Designing a minibinder against a DUF2190 family protein

Our target is a DUF2190 family protein from Alphaproteobacteria, possibly a single domain of it: MKNFIQEGRYLTVPAPYNVEAGDGLQVGQIFGVAAEAALSGDDVDIDTNGAYELDKAPSQAWGLGALVYWDDTNKYCTTTASGNLLIGAATAVVAGGAGDTLGSVRLNGSARANEAV

Our starting design is a 75-residue minibinder: ERIYYLAVFEPLPDGIRISLFARTDSQPEFARYADSAKKKTSPEEIEEAVRALMEMATRAIAKGRWSASRRPFKR

This is the structural model for those sequences.
């Protein structure tokens, strides 16, 4: 197939900053989880789907199935929609303490599969 | 705990790939941490890339975020 490039779940993007494996990153309207470490400007493979444990806004409780957005300023997931990219939904309840800084998210596939949430 | 690095340089048609491998006293087999591909490179750019990779790996190891047994989900 001459127009096939790759599976839409995994993409190769230029890293917007230095990332470690497992970091969330956003490029335009695409969000994914880095498969490995990469320096800013190098290509990195990201998984745009699947369920991941990601950094979460502190002092913010999540309900199961809550819509989750990426705050590209603070580099964490939040249920606050304004100014943030919708990336999926919470797969577990998370308490709202100041130390509750991780949450589980099922990614919706961003720009290509955003409607699948 | 001591960290040991190995930088491997691979020629590319239009540049060089730098691969950083790491091991520790407790995880003694080298495993690849990350790659960087540079086109039209200088010695200064190579040195900076290696330093940046080592700094990132050092922080990841210190935080328990990287180990030699970790596998990327796809390559």
């Amino acid at each position: 197939m001459k127009n096939f490039i790759q599976e839409g779940r995994y993409l190769t993007v230029p890293a917007p900053y230095n990332v470690e494996a497992g970091d969330g990153l956003q490029v335009g309207q695409i969000f994914g989880v880095a498969a490995e470490a990469a320096l800013s400007g190098d290509d990195v493979d990201i998984d745009t789907n699947g369920a991941y444990e990601l950094d979460k806004a502190p002092s913010q409780a999540w309900g199961l199935g809550a819509l989750v957005y990426w705050d590209d300023t603070n580099k964490y997931c939040t249920t606050t929609a304004s100014g943030n990219l919708l990336i999926g939904a919470a797969t577990a309840v998370v308490a709202g303490g100041a130390g509750d800084t991780l949450g589980s998210v099922r990614l919706n596939g961003s720009a290509r599969a955003n409607e699948a949430v | 705990e001591r960290i040991y690095y190995l930088a491997v340089f691979e020629p590319l048609p239009d540049g060089i790939r730098i691969s950083l491998f790491a091991r520790t006293d407790s995880q003694p087999e080298f495993a690849r941490y990350a790659d960087s591909a540079k086109k039209k490179t200088s010695p200064e750019e190579i040195e900076e890339a290696v330093r940046a990779l080592m700094e990132m790996a050092t922080r990841a190891i210190a935080k328990g975020r990287w180990s030699a047994s970790r596998r990327p989900f796809k390559r």

The target site is acidic, with Glu20 and Glu36 in loops and Asp42, Asp43 and Asp45 in a strand. Its Ala37 and Leu39 offer nonpolar surface. The binder approaches with its third strand, where Arg32 pairs with target Glu36 and Ser36 hydrogen-bonds to target Asp42, and with its helix, which rests against target Asn18 and Leu39. Every structure, and every verdict on binding, is computed rather than measured. We compare each design with the best so far, the incumbent.

Design 1. We evaluate R32E+L53M+A60E+F73Q, and the result is predicted to bind far more loosely than the starting design. No reliable complex emerges. Binder Arg32 had a salt bridge to target Glu36, so a glutamate there plausibly turns attraction into repulsion, though the other mutations may contribute.

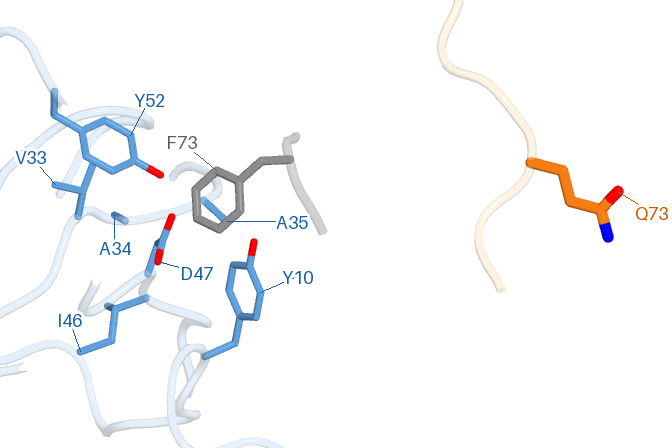
F73Q overlaid on the earlier pose, with the old side chain gray, the new one orange, and target residues including Tyr10 and Tyr52 blue. Each close-up shows one of several predicted models, with close polar atoms joined by dashes; the text follows the consensus of the predictions, so the two can differ.

Design 2. Given A52N+A60I+F73L+K74E, the binder is expected to bind much worse. The model cannot place it with confidence. In the binder's helix, Ala52 lay against target Leu39 and Ala60 grazed target Glu20, while the tail positions had no stable contacts. We cannot single out a cause.

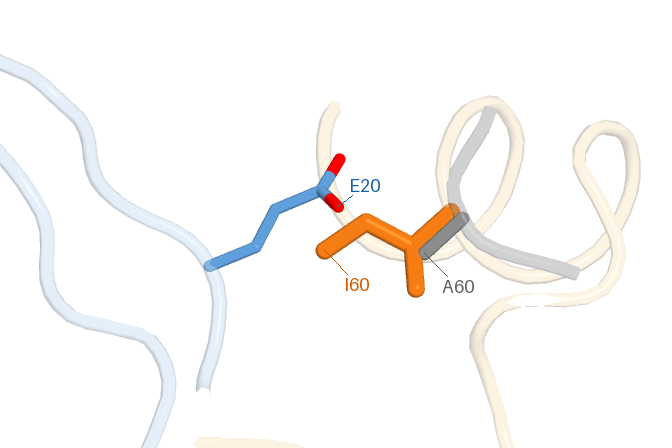
A60I overlaid on the earlier pose, beside target Glu20.

Design 3. Introducing D35S raises the predicted affinity. Asp35, in the binder's strand, held its negative charge close to target Glu36. Serine only brushes the target's Glu36, Ala37 and Asp42, so the gain probably comes from relieving repulsion. This becomes the incumbent.

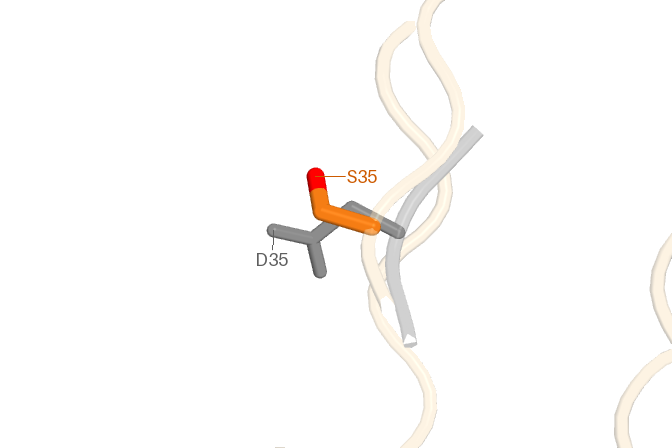
D35S, with no target residue close enough to draw.

Design 4. S36K+R75L severely impairs predicted binding. The complex becomes uncertain. In the incumbent, binder Ser36 hydrogen-bonds to target Asp42, and Arg75 in the binder's tail touches target Tyr10 and pairs with target Asp45. Lysine may be too long for the serine's place, and leucine cannot form a salt bridge, so either could be responsible.

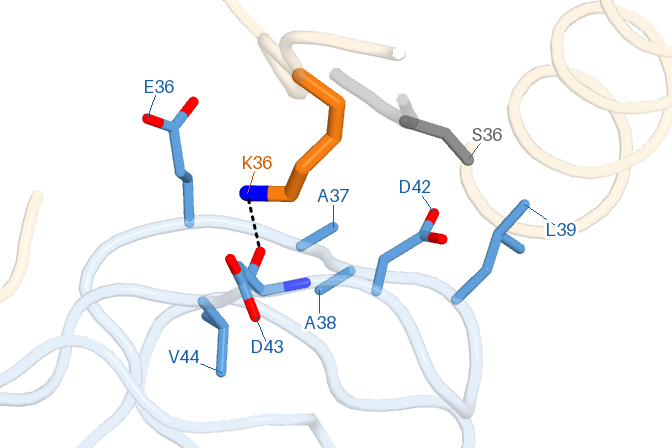
S36K among target residues including Ala38, Leu39 and Asp42.

Design 5. Here is the I46A+A52E+F73Y+K74R variant: it is predicted to bind far better. The binder settles into a new position. Where its Ala52 only skimmed target Leu39, Glu52 lies against that leucine and hydrogen-bonds to target Asn18. Binder Tyr33 gains a hydrogen bond to target Glu20 and a backbone pairing with target Ala37, and binder Arg32 nestles against target Glu36. The binder's Phe73 had been resting on a patch including target Tyr10 and Tyr52, but Tyr73 makes no stable contact, nor do Ala46 and Arg74. Glu52 is a tempting explanation, but it is not tested alone. All four mutations carry forward in the new incumbent.

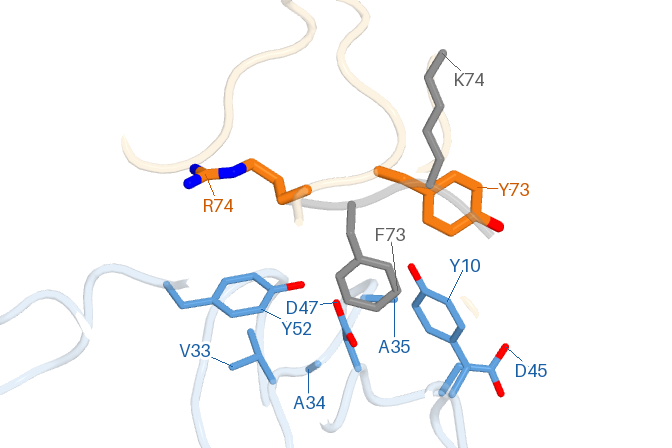
F73Y and K74R, with target residues including Tyr10, Asp47 and Tyr52.

Design 6. As for R32L, the binder ends up binding far worse in the prediction. Its Arg32 lay along target Glu36 and formed a salt bridge, whereas leucine finds no partner. The binder moves, and its Tyr33 and Ser35 lose their backbone hydrogen bonds to target Ala37. The arginine seems to hold the strand in register.

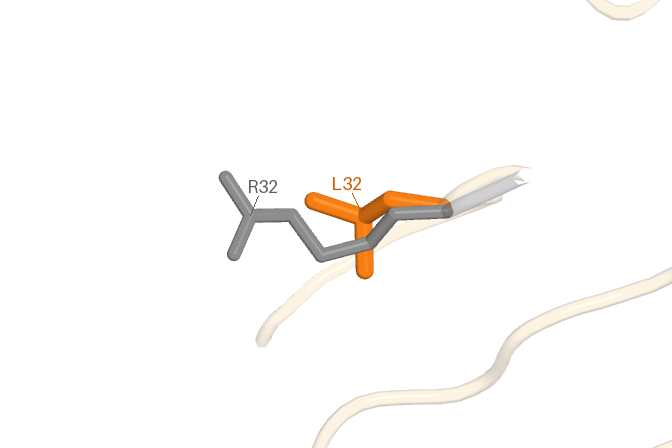
R32L, with the old binder overlaid on the new pose and no target residue close enough to draw.

Design 7. With R32H+A37H, we get a much looser predicted binder than the incumbent. Histidine, shorter than arginine and mostly neutral, loses target Glu36. Binder Ala37 had a backbone hydrogen bond to target Asp43, but His37 merely grazes target Asp42. The binder shifts and the pairing with target Ala37 goes too. Losing the arginine could be enough to explain this.

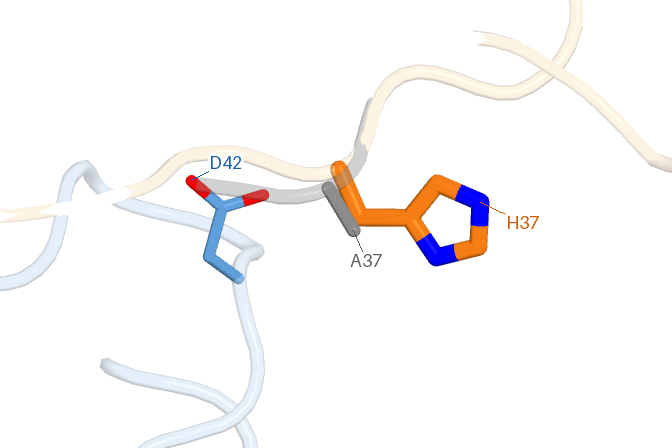
A37H near target Asp42, with the old binder overlaid on the new pose.

Design 8. If we give the binder A34M+S36D+A37Q+K38M, we expect it to bind far worse. No dependable arrangement is found. These strand positions contacted the target's Ala37, Asp42 and Asp43. The mutations put an acid where serine bonded to Asp42, remove lysine's salt bridge to that same residue, and enlarge both alanines, so repulsion and crowding are both plausible.

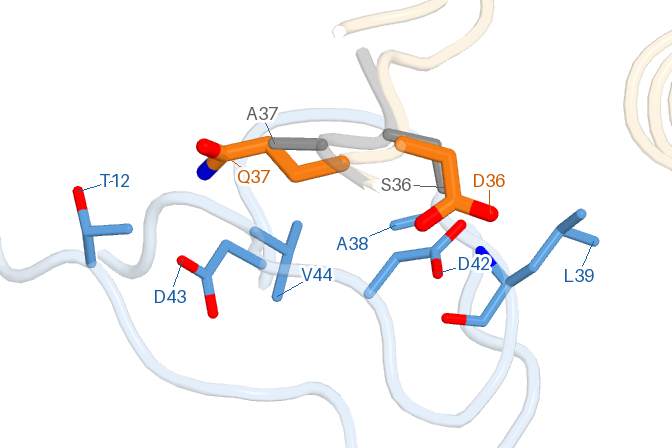
S36D and A37Q overlaid on the earlier pose, near target Leu39, Asp42 and Asp43.

Design 9. Introducing S36V+R75I sharply lowers the predicted affinity. Binder Ser36 hydrogen-bonded to target Asp42 and to the backbone of target Leu39. Valine still touches Asp42 but has no hydroxyl, and backbone pairing with target Ala37 is lost despite new contacts elsewhere. Binder Arg75 only brushed the target and Ile75 has no stable contact, making the serine the likelier cause.

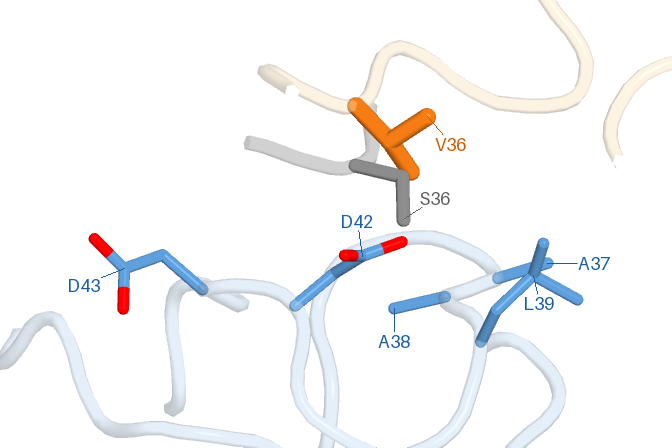
S36V with target residues including Ala38, Leu39 and Asp42.

Design 10. R32Q greatly weakens predicted binding. Glutamine does hydrogen-bond to target Glu36, but the salt bridge is gone. The binder moves, losing the backbone bonds from its Ser35 to target Ala37 and from its Ser36 to target Leu39. A neutral hydrogen bond apparently cannot replace arginine's charge and reach.

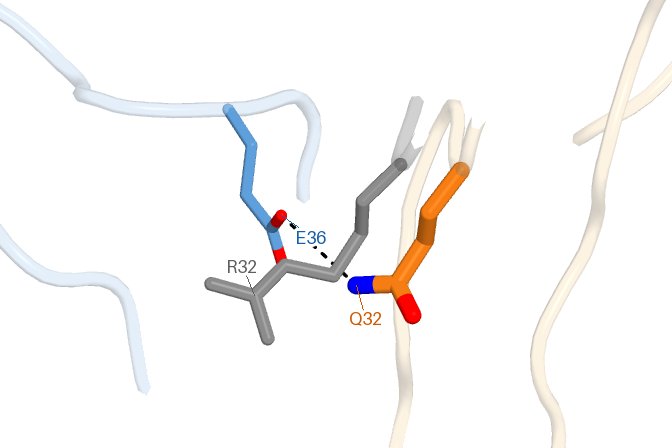
R32Q beside target Glu36.

Design 11. Now the Y33H+A34G+L53I+A60L variant: its predicted binding is far worse. It has no trustworthy placement. Binder Tyr33 bonded to target Glu20, Tyr33 and Ala34 covered target Ala37, and binder Leu53 met target Leu39. Histidine may fall short of Glu20 and glycine may loosen the strand, but we cannot separate these effects from the helix mutations.

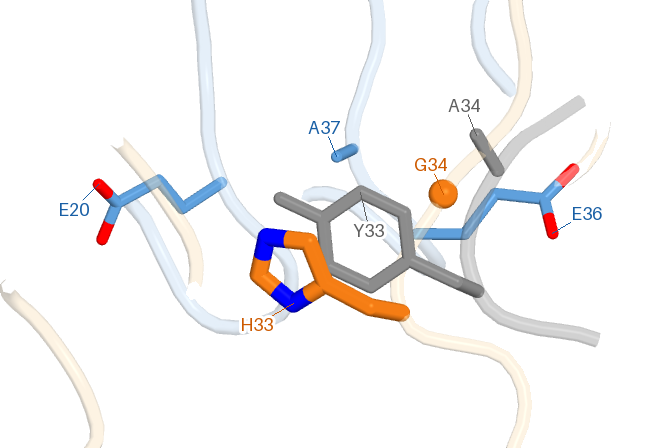
Y33H and A34G, with target Glu20, Glu36 and Ala37.

Design 12. As for S36F+K39Q+L53Q+R75V, modelled binding ends up much weaker. The docking is unresolved. A bulky ring replaces the binder serine that bonded to target Leu39 and Asp42, and polar glutamine replaces the binder leucine against Leu39. Both look more costly than changing the binder's lightly engaged Lys39 and Arg75, though none is isolated.

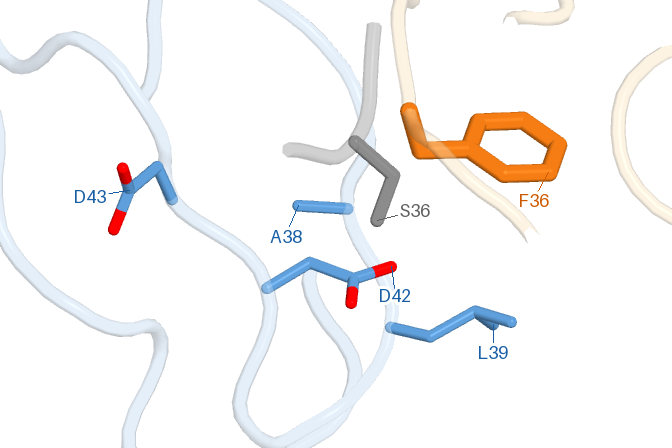
S36F with target Ala38, Leu39, Asp42 and Asp43.

Design 13. We evaluate K38M, and it is predicted to bind far less tightly than the incumbent. Like the lysine, methionine in the binder's strand lies against target Asp42, but it cannot form the salt bridge. Since the two are similar in size, this points to the positive charge.

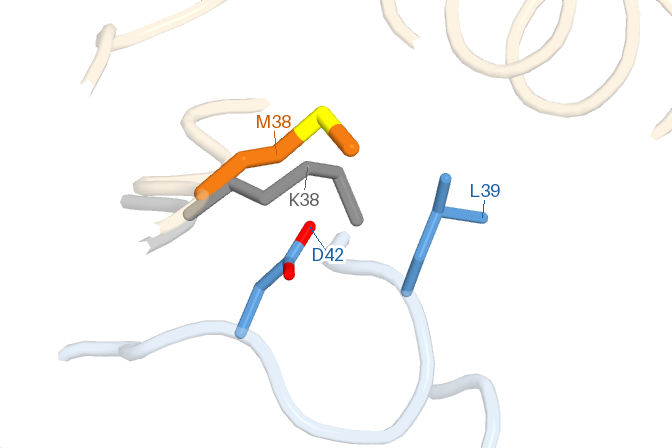
K38M beside target Leu39 and Asp42.

Design 14. Given S35R+K38R, the binder is predicted to bind better. Its Arg35 keeps the serine's contact with target Glu36 and backbone bond to target Ala37, and adds a salt bridge to target Asp45. Its Arg38 preserves the salt bridge to target Asp42. Binder Tyr73 now meets target Tyr52, while binder Ala37 fits less closely against target Asp43. The added charge pair is a plausible reason for the gain, though neither mutation is tested alone. Both carry forward in the new incumbent.

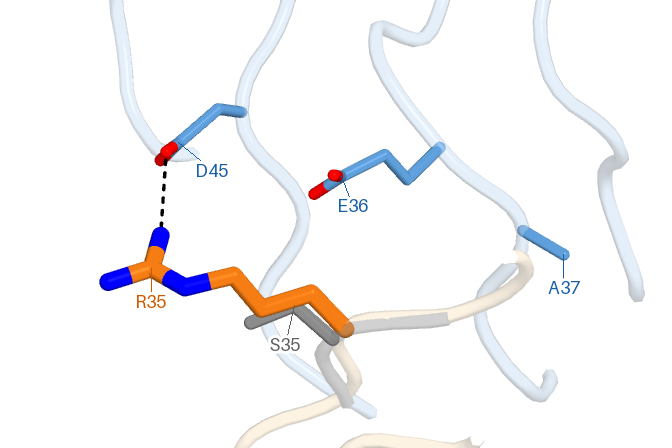
S35R with target Glu36, Ala37 and Asp45.

Design 15. Introducing A49I greatly lowers the predicted affinity. Either side chain at this binder helix position only grazes target Leu39, so local contacts do not explain it. Elsewhere, some contacts form, but binder Tyr33 loses its backbone bond to target Ala37 and binder Arg32 sits less snugly on target Glu36. The extra bulk may disturb the neighbouring strand.

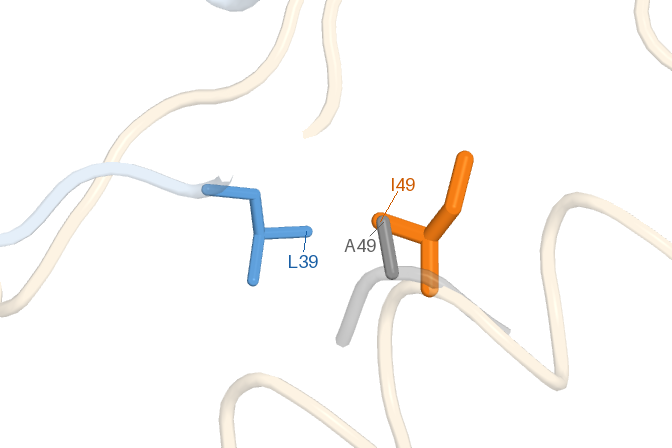
A49I near target Leu39.

Design 16. R32D+R38K badly impairs predicted binding. Binder Asp32 loses target Glu36, and binder Lys38 touches target Asp42 without a salt bridge. The binder shifts, its Lys40 pairs with Asp42 instead, and its Arg35 loses the bonds to target Ala37 and Asp45. Lysine served at position 38 earlier, so the charge reversal is the stronger suspect.

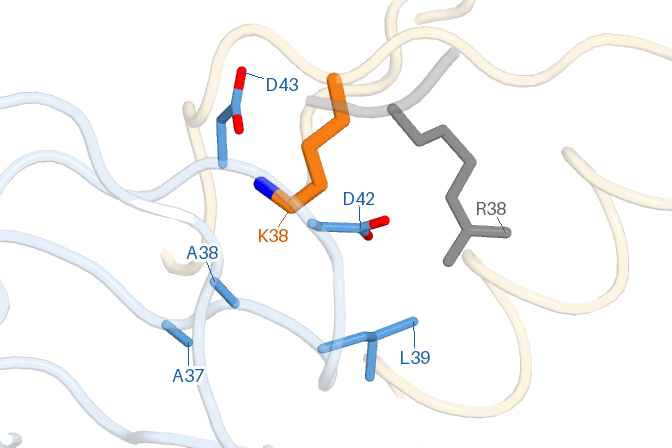
R38K with target residues including Leu39, Asp42 and Asp43.

Design 17. Here is R32L+A37E: it is expected to bind much worse. Binder Leu32 again finds no partner. Binder Glu37 loses the backbone bond to target Asp43 and brings an acid near target Asp42. The binder repositions and its pairing with target Ala37 breaks. R32L was already costly alone, so the glutamate's share is unknown.

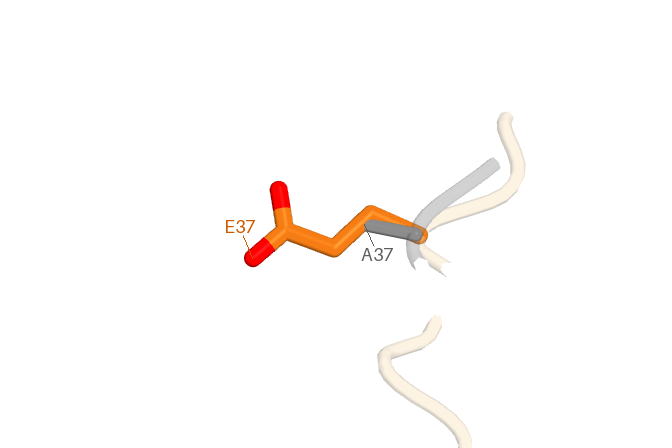
A37E, with the old binder overlaid on the new pose and no target residue close enough to draw.

Design 18. As for A37F+M56Y, the binder ends up far weaker in the prediction. The model settles on no clear complex. Binder Ala37 paired with the backbone of target Asp43, and binder Met56 rested on target Asn18. Rigid aromatic rings may not fit at one or both places.

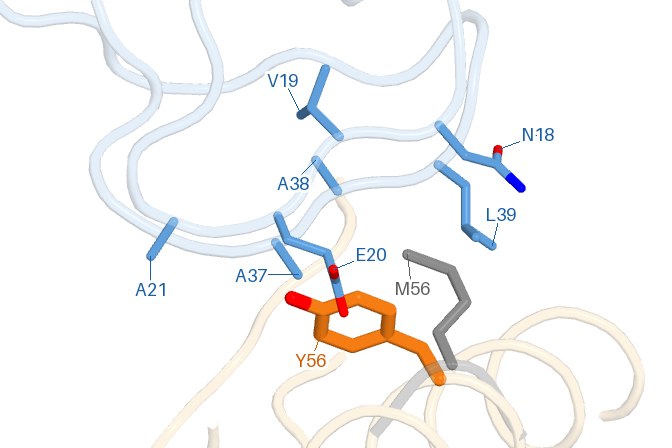
M56Y overlaid on the earlier pose, with target residues including Asn18, Glu20 and Leu39.

Design 19. We evaluate R75Q, and it is predicted to bind about as tightly as the incumbent. Neither side chain at the binder's tip holds a stable contact, and the loss of the contact between binder Tyr73 and target Tyr52 seems to matter little. The incumbent stays.

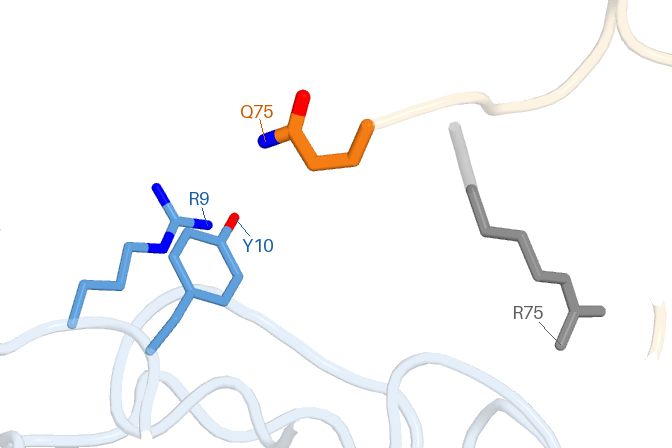
R75Q, with the old binder overlaid on the new pose, and target Arg9 and Tyr10.

Our best is design 14, carrying D35R+K38R+I46A+A52E+F73Y+K74R, with a confidently modelled interface and far better predicted binding than the start: ERIYYLAVFEPLPDGIRISLFARTDSQPEFARYARSARKKTSPEEAEEAVRELMEMATRAIAKGRWSASRRPYRR

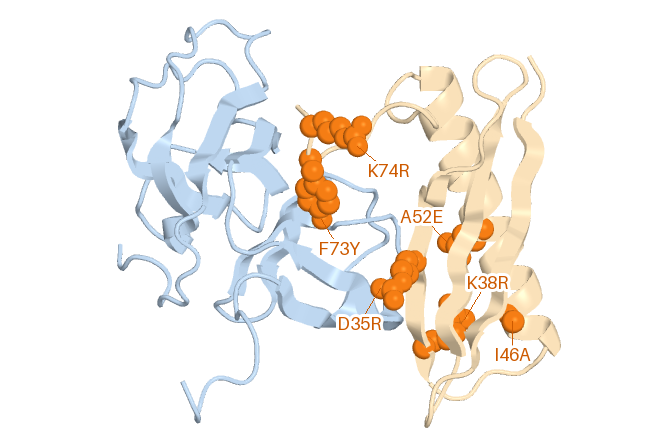
The final complex, with the target pale blue, the binder pale orange, and side chains that differ from the start as orange spheres.

So what does this target want? The predictions favor a binder strand that pairs its backbone with target Ala37 and Asp43 and offers positive charges to the surrounding acids: Arg32 for target Glu36, Arg35 for target Asp45, and arginine or lysine at 38 for target Asp42. The evidence is firmest at 32 and 38, where single mutations to neutral residues are very costly.

Between those charges, the favored binder keeps Tyr33 to reach target Glu20, a small hydroxyl at 36 for target Leu39 and Asp42, and alanines at 34 and 37, although these positions are only tested in combination. Its helix keeps a small residue at 49, with Glu52, Leu53 and Met56 covering target Asn18 and Leu39. The tail's last residue appears to matter little in the final design. Above all, the predictions argue against putting acids on the binder's strand, removing its salt bridges, or adding bulk that could disturb the backbone pairing.